# Antibody Fv substitutions against a UPF0033 domain-containing protein

The target is a UPF0033 domain-containing protein from unclassified Candidatus Rokubacteria.

Target sequence (residues cited without a prefix): MDSPHQVLDCRDELCPGPVIKVAKTLKTLGLNQVLEVHATDPGVVPDMEALAKQTGQQILEVVQEPDRTRILIRRLR

Starting Fv (heavy chain H: and light chain L:, each numbered sequentially): VH: EVQLVQSGAEVKKPGESLKISCKGSGYSITNDFIGWVRQMPGKGLEWMGIIWVAVNNTRYSPSFQGQVTISADKSISTAYLQWSSLKASDTAMYYCARTDLRNLSTDFDIWGQGTMVTVSS VL: DIQMTQSPSTLSASVGDRVTITCRASQSIDDDLAWYQQRPGKAPKLLIYKASTLHSGVPSRFSGSGSGTEFTLTISSLQPDDFATYYCQHWDSSGTPITFGQGTKVEIK

Backbone model:
């Protein structure tokens, strides 16, 4: 039931692009709002996990699809 | 009091190696992106590369890929810029700058004082 | 890659003048633009981020505006410390490089 407040397209982007883009977008969200990130770089999942850990956010879900990875992040701080 | 403190000016000859440093003072750079920026005499700012210190993930500007090595040592809160073989065209001012991700900030809010590197025969 | 072009390259002005510097992006970057000041012999200093938000400690005579492809930095009443070079900057989200404009030098008239 965690419908995203916003969807962010990071497909075909490499570090640090997705991390920076996600950080900028999370800062515009309200607390407890959910960002859905779309990515294709396999390194993006550990990067989002590290970002969430460092900034105090929550990874809700990581969904592998044939053409992308979807990552749901809740802003907690 | 939070600062980035860079190593001192360097005078080198072509072909020599060099490693300059950028140390967090009053805080740890562990959560930072540290970027390196070149400014040739009388010229503008050129981004060279960036390191996400926490995960040791480095990205270079295409113009500097293969020309320099960016690294960090978390245990001493220090980032590095390194050449294996300096050229006279490497004569420039080099700045480090940080983005502190803990507050979801992505702008370079703190800059080191710069390290002047002079390479001459 | 996104290119950032500043105008003018050099601007002569007097203390008290209203100064406007323009930065143009080669494609839309929404409001994702920062301005930096570099005084002679000094490191750059963040002035404005997200096109219009003043960084902490920056005097209120500085302001930023714009979105999309056209951005301006305005100094409402130029002070002696404001004679410097100003750079706009964008961090491209496509994983390509951090891009600075070529700079605008503000000189004493």
């Amino acid at each position: 039931m965690d419908s995203p407040h916003q969807v962010l397209d990071c497909r075909d982007e490499l570090c640090p692009g997705p991390v920076i883009k996600v950080a900028k977008t999370l800062k515009t969200l309200g607390l407890n709002q959910v960002l859905e990130v779309h990515a294709t770089d396999p390194g993006v999942v550990p990067d989002m996990e590290a970002l969430a850990k460092q900034t105090g956010q929550q990874i809700l879900e990581v969904v592998q699809e044939p053409d992308r990875t979807r990552i749901l992040i809740r802003r907690l701080r | 009091e939070v600062q980035l403190v860079q190593s001192g000016a360097e005078v080198k000859k072509p072909g020599e190696s060099l490693k300059i440093s950028c140390k967090g003072s009053g805080y740890s750079i562990t959560n930072d992106f540290i970027g390196w920026v070149r400014q040739m005499p009388g010229k503008g700012l050129e981004w060279m590369g960036i390191i996400w210190v926490a995960v040791n993930n480095t990205r270079y500007s295409p113009s500097f890929q293969g020309q320099v090595t960016i690294s960090a040592d978390k245990s001493i809160s220090t980032a590095y810029l390194q050449w294996s073989s300096l050229k006279a065209s490497d004569t420039a001012m080099y700045y480090c700058a940080r983005t502190d991700l803990r507050n979801l900030s992505t702008d370079f809010d703190i800059w080191g004082q710069g390290t002047m590197v002079t390479v001459s025969s | 890659d996104i290119q950032m072009t500043q105008s003018p390259s050099t601007l002569s002005a007097s203390v008290g003048d209203r100064v406007t510097i323009t930065c143009r992006a080669s494609q839309s970057i929404d409001d994702d633009l920062a301005w930096y000041q570099q005084r002679p012999g000094k490191a750059p200093k963040l002035l404005i981020y997200k096109a219009s938000t003043l960084h902490s400690g920056v005097p209120s005579r500085f302001s930023g505006s714009g979105s999309g492809t056209e951005f301006t930095l305005t100094i409402s009443s130029l002070q002696p410390d404001d004679f410097a070079t100003y750079y706009c900057q964008h961090w491209d989200s496509s994983g390509t490089p951090i891009t600075f404009g070529q700079g605008t030098k503000v000189e004493i008239k």

All structures and outcomes are computed rather than measured, with each effect obtained by comparing predicted interfaces.

## 1. H:V55→T

H:V55→T in CDR-H2 is predicted to be tolerated, with no clear gain, and is not kept. Threonine is close to valine in size and, like it, only grazes the helical residues D47 and A50. Nearby, H:N57 gains a hydrogen bond to D47 while H:R59 loses one to the C15 backbone, changes that may offset each other.

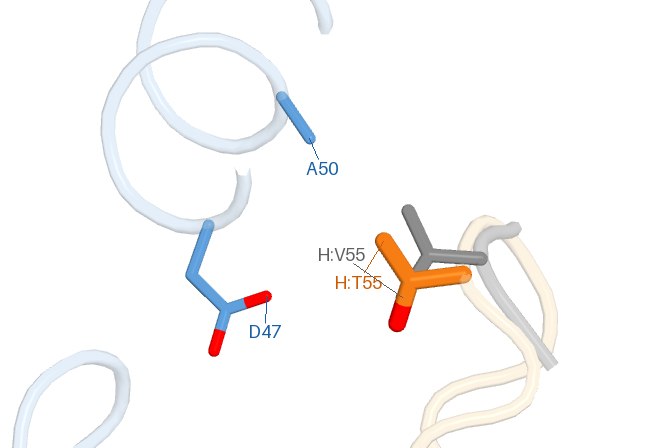
H:V55→T beside D47 and A50, with the old side chain in gray, the new one in orange and target residues in blue. In every panel, a dashed line is a polar contact in that particular model; the text goes by what most predictions agree on, which may be fewer bonds.

## 2. H:N103→D

H:N103→D in CDR-H3 leaves computed binding about the same, and asparagine stays. Both residues hydrogen-bond to K27 through their own backbone, which may explain the indifference to the side chain. No salt bridge with the lysine appears.

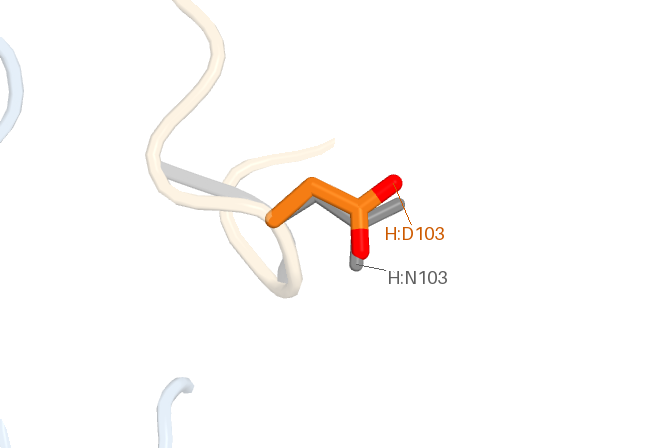
H:N103→D, with no target residue near enough to be drawn.

## 3. H:L104→T

With H:L104→T in CDR-H3, predicted affinity decreases. Leucine lies against A23, L26, K27 and T55 on the target's helices. Threonine keeps A23 and K27 and adds K24, but loses L26 and T55, suggesting that this patch needs a longer nonpolar side chain. Contacts also shift elsewhere: the hydrogen bond to Q54 passes from H:W52 to H:N31, and H:T106 no longer rests against K24. Leucine is retained.

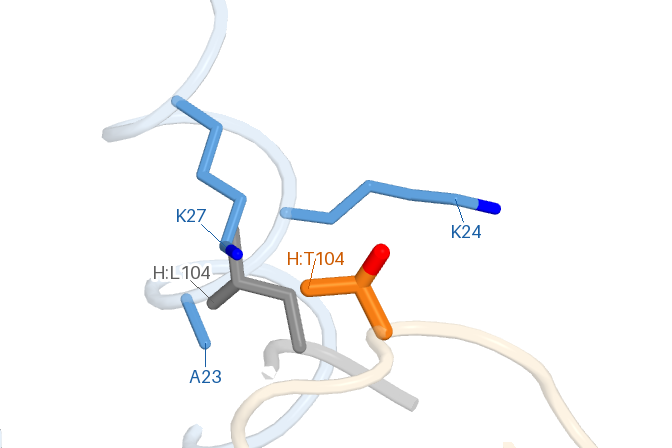
H:L104→T with A23, K24 and K27, the old binder superimposed on the new pose.

## 4. H:L101→E

H:L101→E in CDR-H3 is predicted to be severely damaging and is discarded. Leucine makes only light contact with V19, I20, A23, L51 and T55. The mutant cannot be placed reliably on the target, so its contacts are unknown. A plausible cause is the cost of stripping water from a carboxylate in these largely nonpolar surroundings.

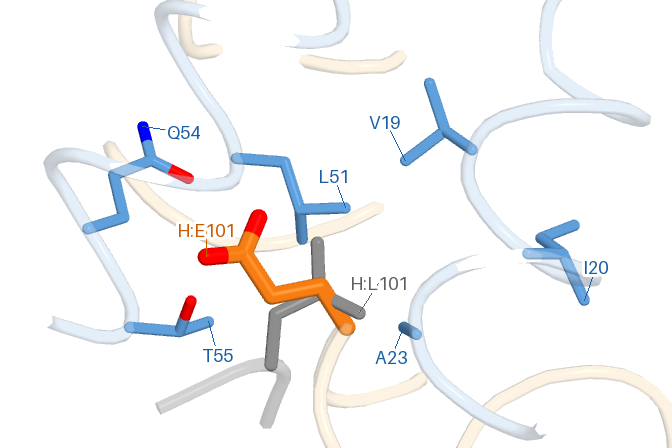
H:L101→E with V19, I20, A23, L51, Q54 and T55.

## 5. H:F33→A + H:W52→F + H:R102→G

The mutant H:F33→A + H:W52→F + H:R102→G is predicted to bind worse and is set aside. In CDR-H1, H:F33 covers P16, V19 and I20, whereas alanine makes no lasting contact. In CDR-H2, H:W52 meets V19, D47, A50, L51 and Q54, but phenylalanine here lies against P16 and I20 instead. Position H:102 in CDR-H3 stays peripheral, near Q54 and T55. Loss of the H:F33 ring is a likely contributor, although the three effects cannot be separated.

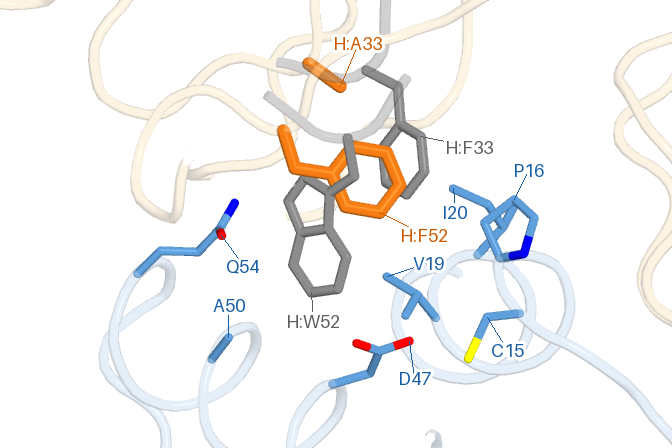
H:W52→F and H:F33→A with C15, P16, V19, I20, D47, A50 and Q54.

## 6. H:R59→P

Predicted affinity is essentially unchanged by H:R59→P in CDR-H2, which is not adopted. Arginine contacts L14 and P16 in a target loop and hydrogen-bonds to the C15 backbone. Proline keeps only P16, while H:W52 trades packing against Q54 for C15. The arginine's additional contacts appear dispensable or easily compensated.

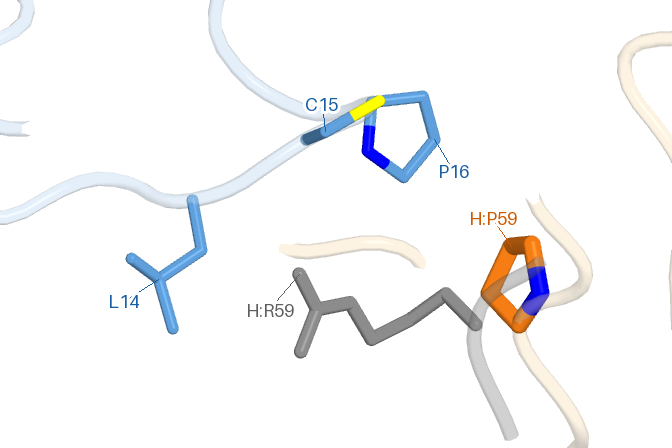
H:R59→P beside L14, C15 and P16.

## 7. L:D32→E + L:K50→R + L:S94→F

Computed binding goes down with L:D32→E + L:K50→R + L:S94→F, one substitution in each light-chain CDR. The longer acid at L:32 preserves the salt bridge with K24, and the glancing contact of L:50 moves from T28 to K27. Phenylalanine at L:94 rests against E13, which serine only brushes. H:R59 loses its hydrogen bond to C15, but it also does so in tolerated mutants. The contacts therefore do not explain the decline, and the starting design remains the best design so far.

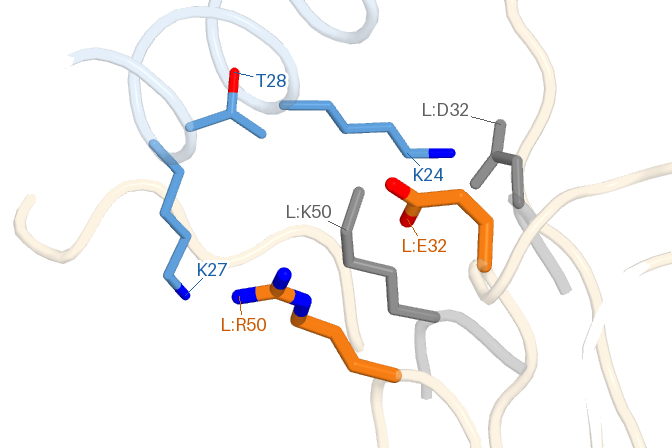
L:D32→E and L:K50→R with K24, K27 and T28.

## 8. H:W52→F + H:N57→S + H:T58→K

The CDR-H2 combination H:W52→F + H:N57→S + H:T58→K is predicted to be advantageous and becomes the best design so far. Phenylalanine retains V19, D47, A50 and Q54, giving up L51 and the tryptophan's hydrogen bond to Q54. H:S57 exchanges asparagine's packing against C15 for light contact with C15, P16 and D47. H:K58 just reaches C15 and P16, where threonine has no consistent contact.

Smaller side chains at H:52 and H:57 may let the loop fit more easily, but no single substitution can be credited. Unlike in mutant 5, H:F52 stays on the D47 helix, perhaps because H:F33 still occupies the neighboring patch.

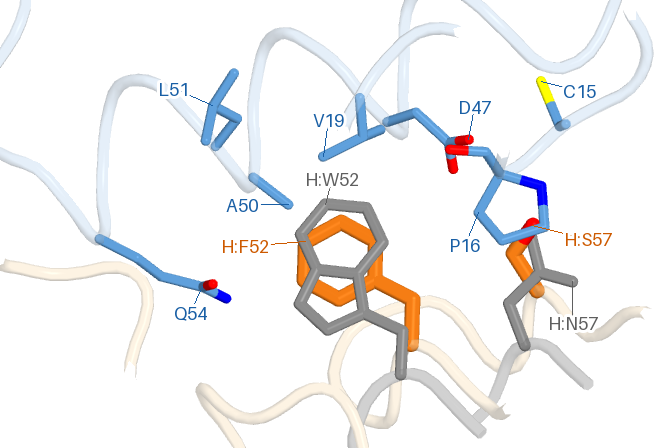
H:W52→F and H:N57→S with C15, P16, V19, D47, A50, L51 and Q54.

## 9. H:F52→A + H:V55→L + H:L104→W

Predicted affinity decreases sharply with H:F52→A + H:V55→L + H:L104→W, and none is kept. Beforehand, H:F52 contacts V19, D47, A50 and Q54, H:V55 contacts P46 and D47, and H:L104 occupies the patch around L26. The mutant yields no trustworthy binding geometry. Removing a ring while enlarging two side chains already in contact could create both a cavity and crowding, though the individual effects are unresolved.

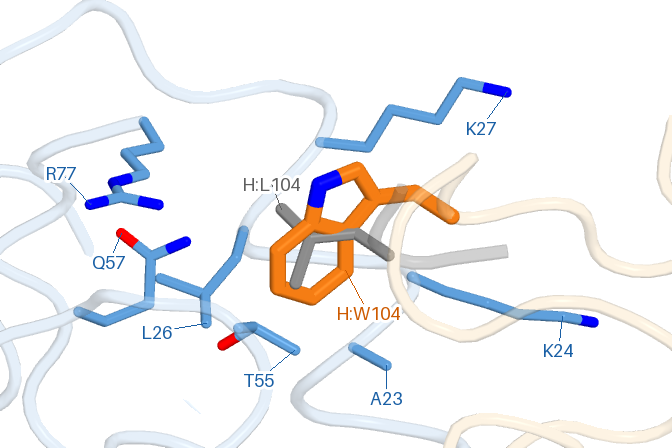
H:L104→W with A23, K24, L26, K27, T55, Q57 and R77.

## 10. H:V55→T

H:V55→T, now made alongside H:F52, H:S57 and H:K58, is predicted to bind better and is carried forward. Valine lies against P46 and D47; threonine loses P46 but keeps D47 and hydrogen-bonds to it. The same substitution forms no such bond in mutant 1 and is neutral there. The altered CDR-H2 probably brings the hydroxyl within reach of the aspartate, so a neutral substitution can merit retesting once its neighbors change.

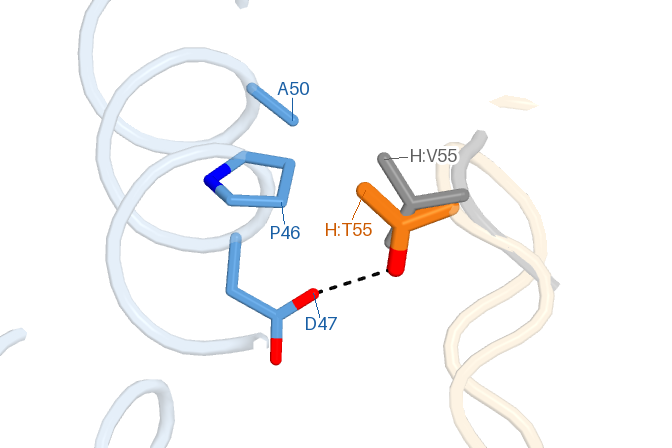
H:V55→T beside P46, D47 and A50.

## 11. H:F52→L

The CDR-H2 mutant H:F52→L is predicted to bind far worse, so phenylalanine stays. Leucine maintains contact with P16, V19 and D47 but loses A50. Elsewhere, H:T55 gains P46 and L:S94 loses E13. These changes are modest for so large an effect, which suggests that a broad, flat ring fills this site in a way a branched aliphatic side chain cannot.

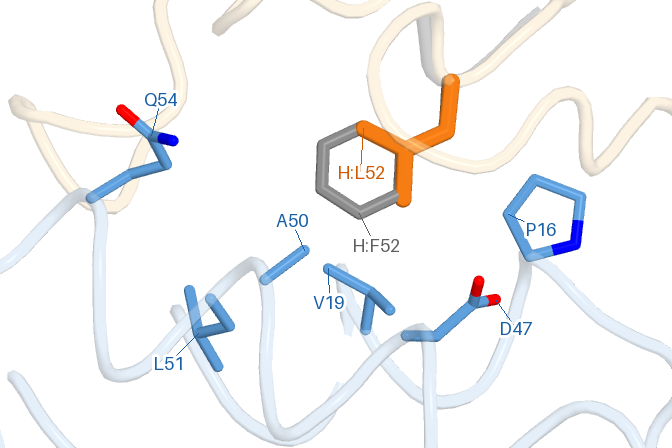
H:F52→L with P16, V19, D47, A50, L51 and Q54.

## 12. H:A54→P

Computed binding goes up with H:A54→P in CDR-H2, and this mutant becomes the best design so far. Proline, like alanine, only skims A50 and Q54, but the adjacent H:T55 now rests against P46. Because proline restricts backbone rotation, the benefit may come from holding the loop in a shape that suits the target helix.

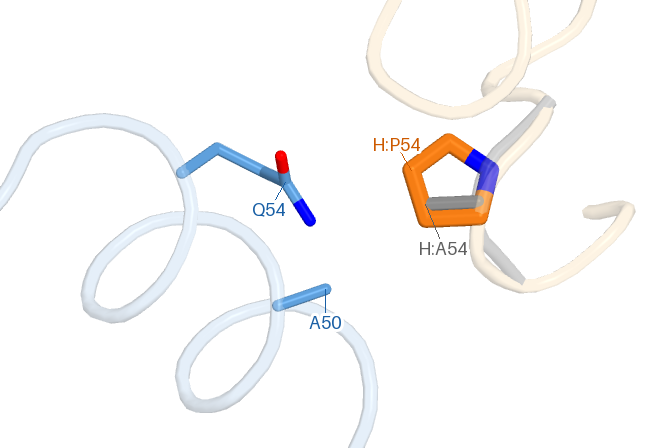
H:A54→P beside A50 and Q54.

## 13. H:T106→E

H:T106→E in CDR-H3 is predicted to be damaging and is dropped. Threonine contacts I20 and K24 and hydrogen-bonds to the lysine. Glutamate still touches K24 but loses both I20 and the hydrogen bond, without forming a salt bridge. H:N103 also loses its backbone bond to K27, while H:R102 gains contact with Q54. The longer, charged side chain may disturb how the loop sits.

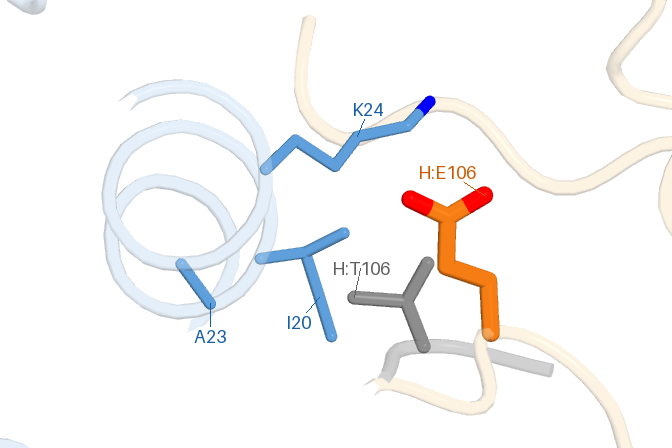
H:T106→E with I20, A23 and K24.

## 14. H:T106→D

With H:T106→D, predicted affinity decreases, and threonine is again retained. Aspartate preserves contact with I20 and K24 and turns the hydrogen bond into a salt bridge, but L:W91 loses its packing against K24. That lysine already pairs with L:D32, so a second acid may add too little to repay placing a charge beside I20. Both acidic mutants are consistent with a preference for a small, neutral residue here.

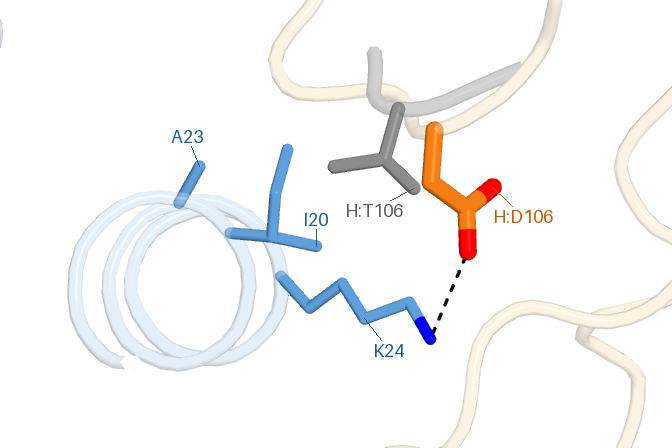
H:T106→D with I20, A23 and K24.

## 15. H:S57→W

Computed binding goes down steeply with H:S57→W in CDR-H2, which is rejected. In the best design so far, serine sits against P16 and hydrogen-bonds to D47. Tryptophan gives up both and reaches C15 and G43. K24 also loses its hydrogen bond with H:T106 and its contact with L:W91, suggesting that the bulky ring shifts the Fv on the target.

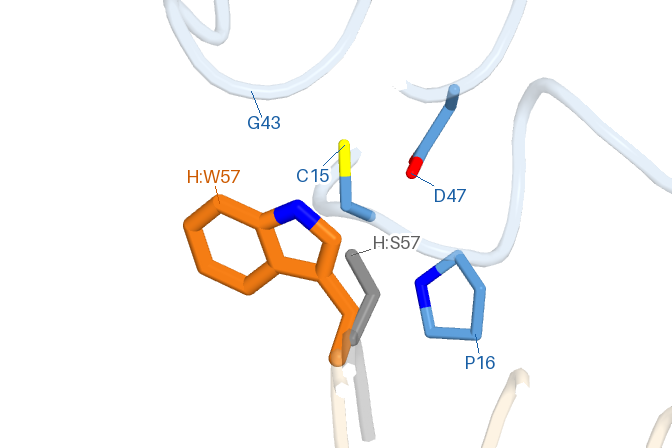
H:S57→W with C15, P16, G43 and D47.

## 16. H:R59→Y

The CDR-H2 mutant H:R59→Y is predicted to bind worse and is not kept. Arginine by now only brushes L14 and P16, and tyrosine brushes P16 alone. Farther away, H:T106 loses its hydrogen bond to K24, and L:W91 exchanges packing against that lysine for a backbone hydrogen bond. Since proline is tolerated here in the starting design, the cost may lie in accommodating the ring more than in losing arginine.

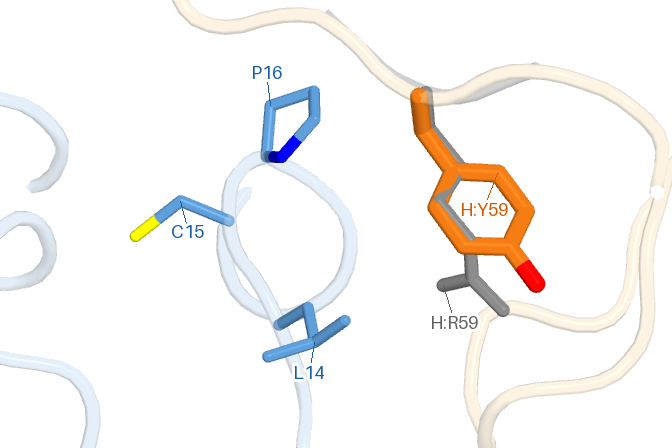
H:R59→Y beside L14, C15 and P16.

## 17. H:L101→P

H:L101→P is predicted to be damaging, and leucine remains. Both residues contact L51, but in the mutant H:R102 gains contact with Q54 and H:T106 loses its hydrogen bond to K24. Proline keeps the site nonpolar, which may be why it costs less than glutamate, yet its constrained backbone probably alters the shape of CDR-H3.

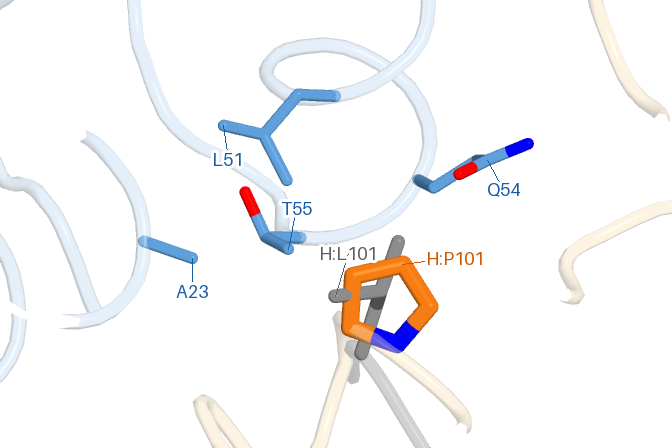
H:L101→P with A23, L51, Q54 and T55.

## Final design and target preferences

The best design overall is mutant 12, which is predicted to bind far better than the starting Fv and has a confidently modelled interface. It carries H:W52→F + H:A54→P + H:V55→T + H:N57→S + H:T58→K, all in CDR-H2.

Final sequence: VH: EVQLVQSGAEVKKPGESLKISCKGSGYSITNDFIGWVRQMPGKGLEWMGIIFVPTNSKRYSPSFQGQVTISADKSISTAYLQWSSLKASDTAMYYCARTDLRNLSTDFDIWGQGTMVTVSS VL: DIQMTQSPSTLSASVGDRVTITCRASQSIDDDLAWYQQRPGKAPKLLIYKASTLHSGVPSRFSGSGSGTEFTLTISSLQPDDFATYYCQHWDSSGTPITFGQGTKVEIK

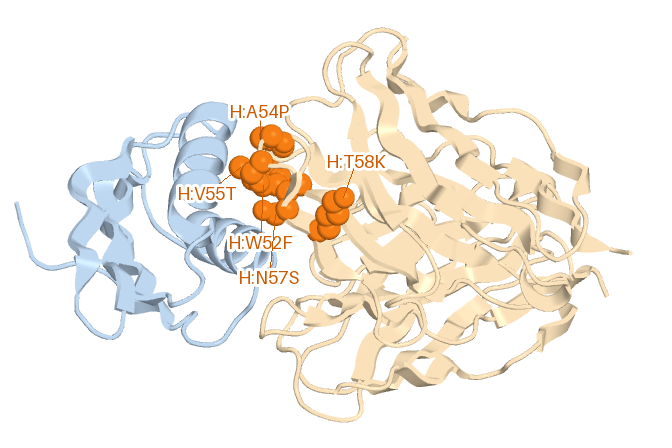
The final complex, with the target in pale blue, the binder in pale orange and side chains that differ from the start as orange spheres.

The predictions favor a nonpolar center against the target's helices and the adjoining P16. Aromatic rings supply much of it: H:F33 over P16, V19 and I20, H:F52 across P16, V19, D47 and A50, and L:W91 against I20 and K24. Leucines at H:101 and H:104 cover L51 and the patch formed by A23, L26, K27 and T55.

Around this center, the favored design offers small hydroxyl side chains to charged target residues, with H:T55 and H:S57 bonding to D47 and H:T106 to K24. L:D32 provides the salt bridge to K24, H:N31 bonds to Q54, and the H:N103 backbone engages K27. Proline is favored at H:54, probably for loop shape.

The predictions argue against replacing the H:52 ring with leucine, shortening H:104 to threonine, putting acids at H:101 or H:106, introducing proline at H:101, and adding large rings at H:57 or H:59. Several disfavored mutants disturb K24 contacts from a distance, so the predictions favor refining CDR-H2 around D47 while leaving the contacts around K24 intact.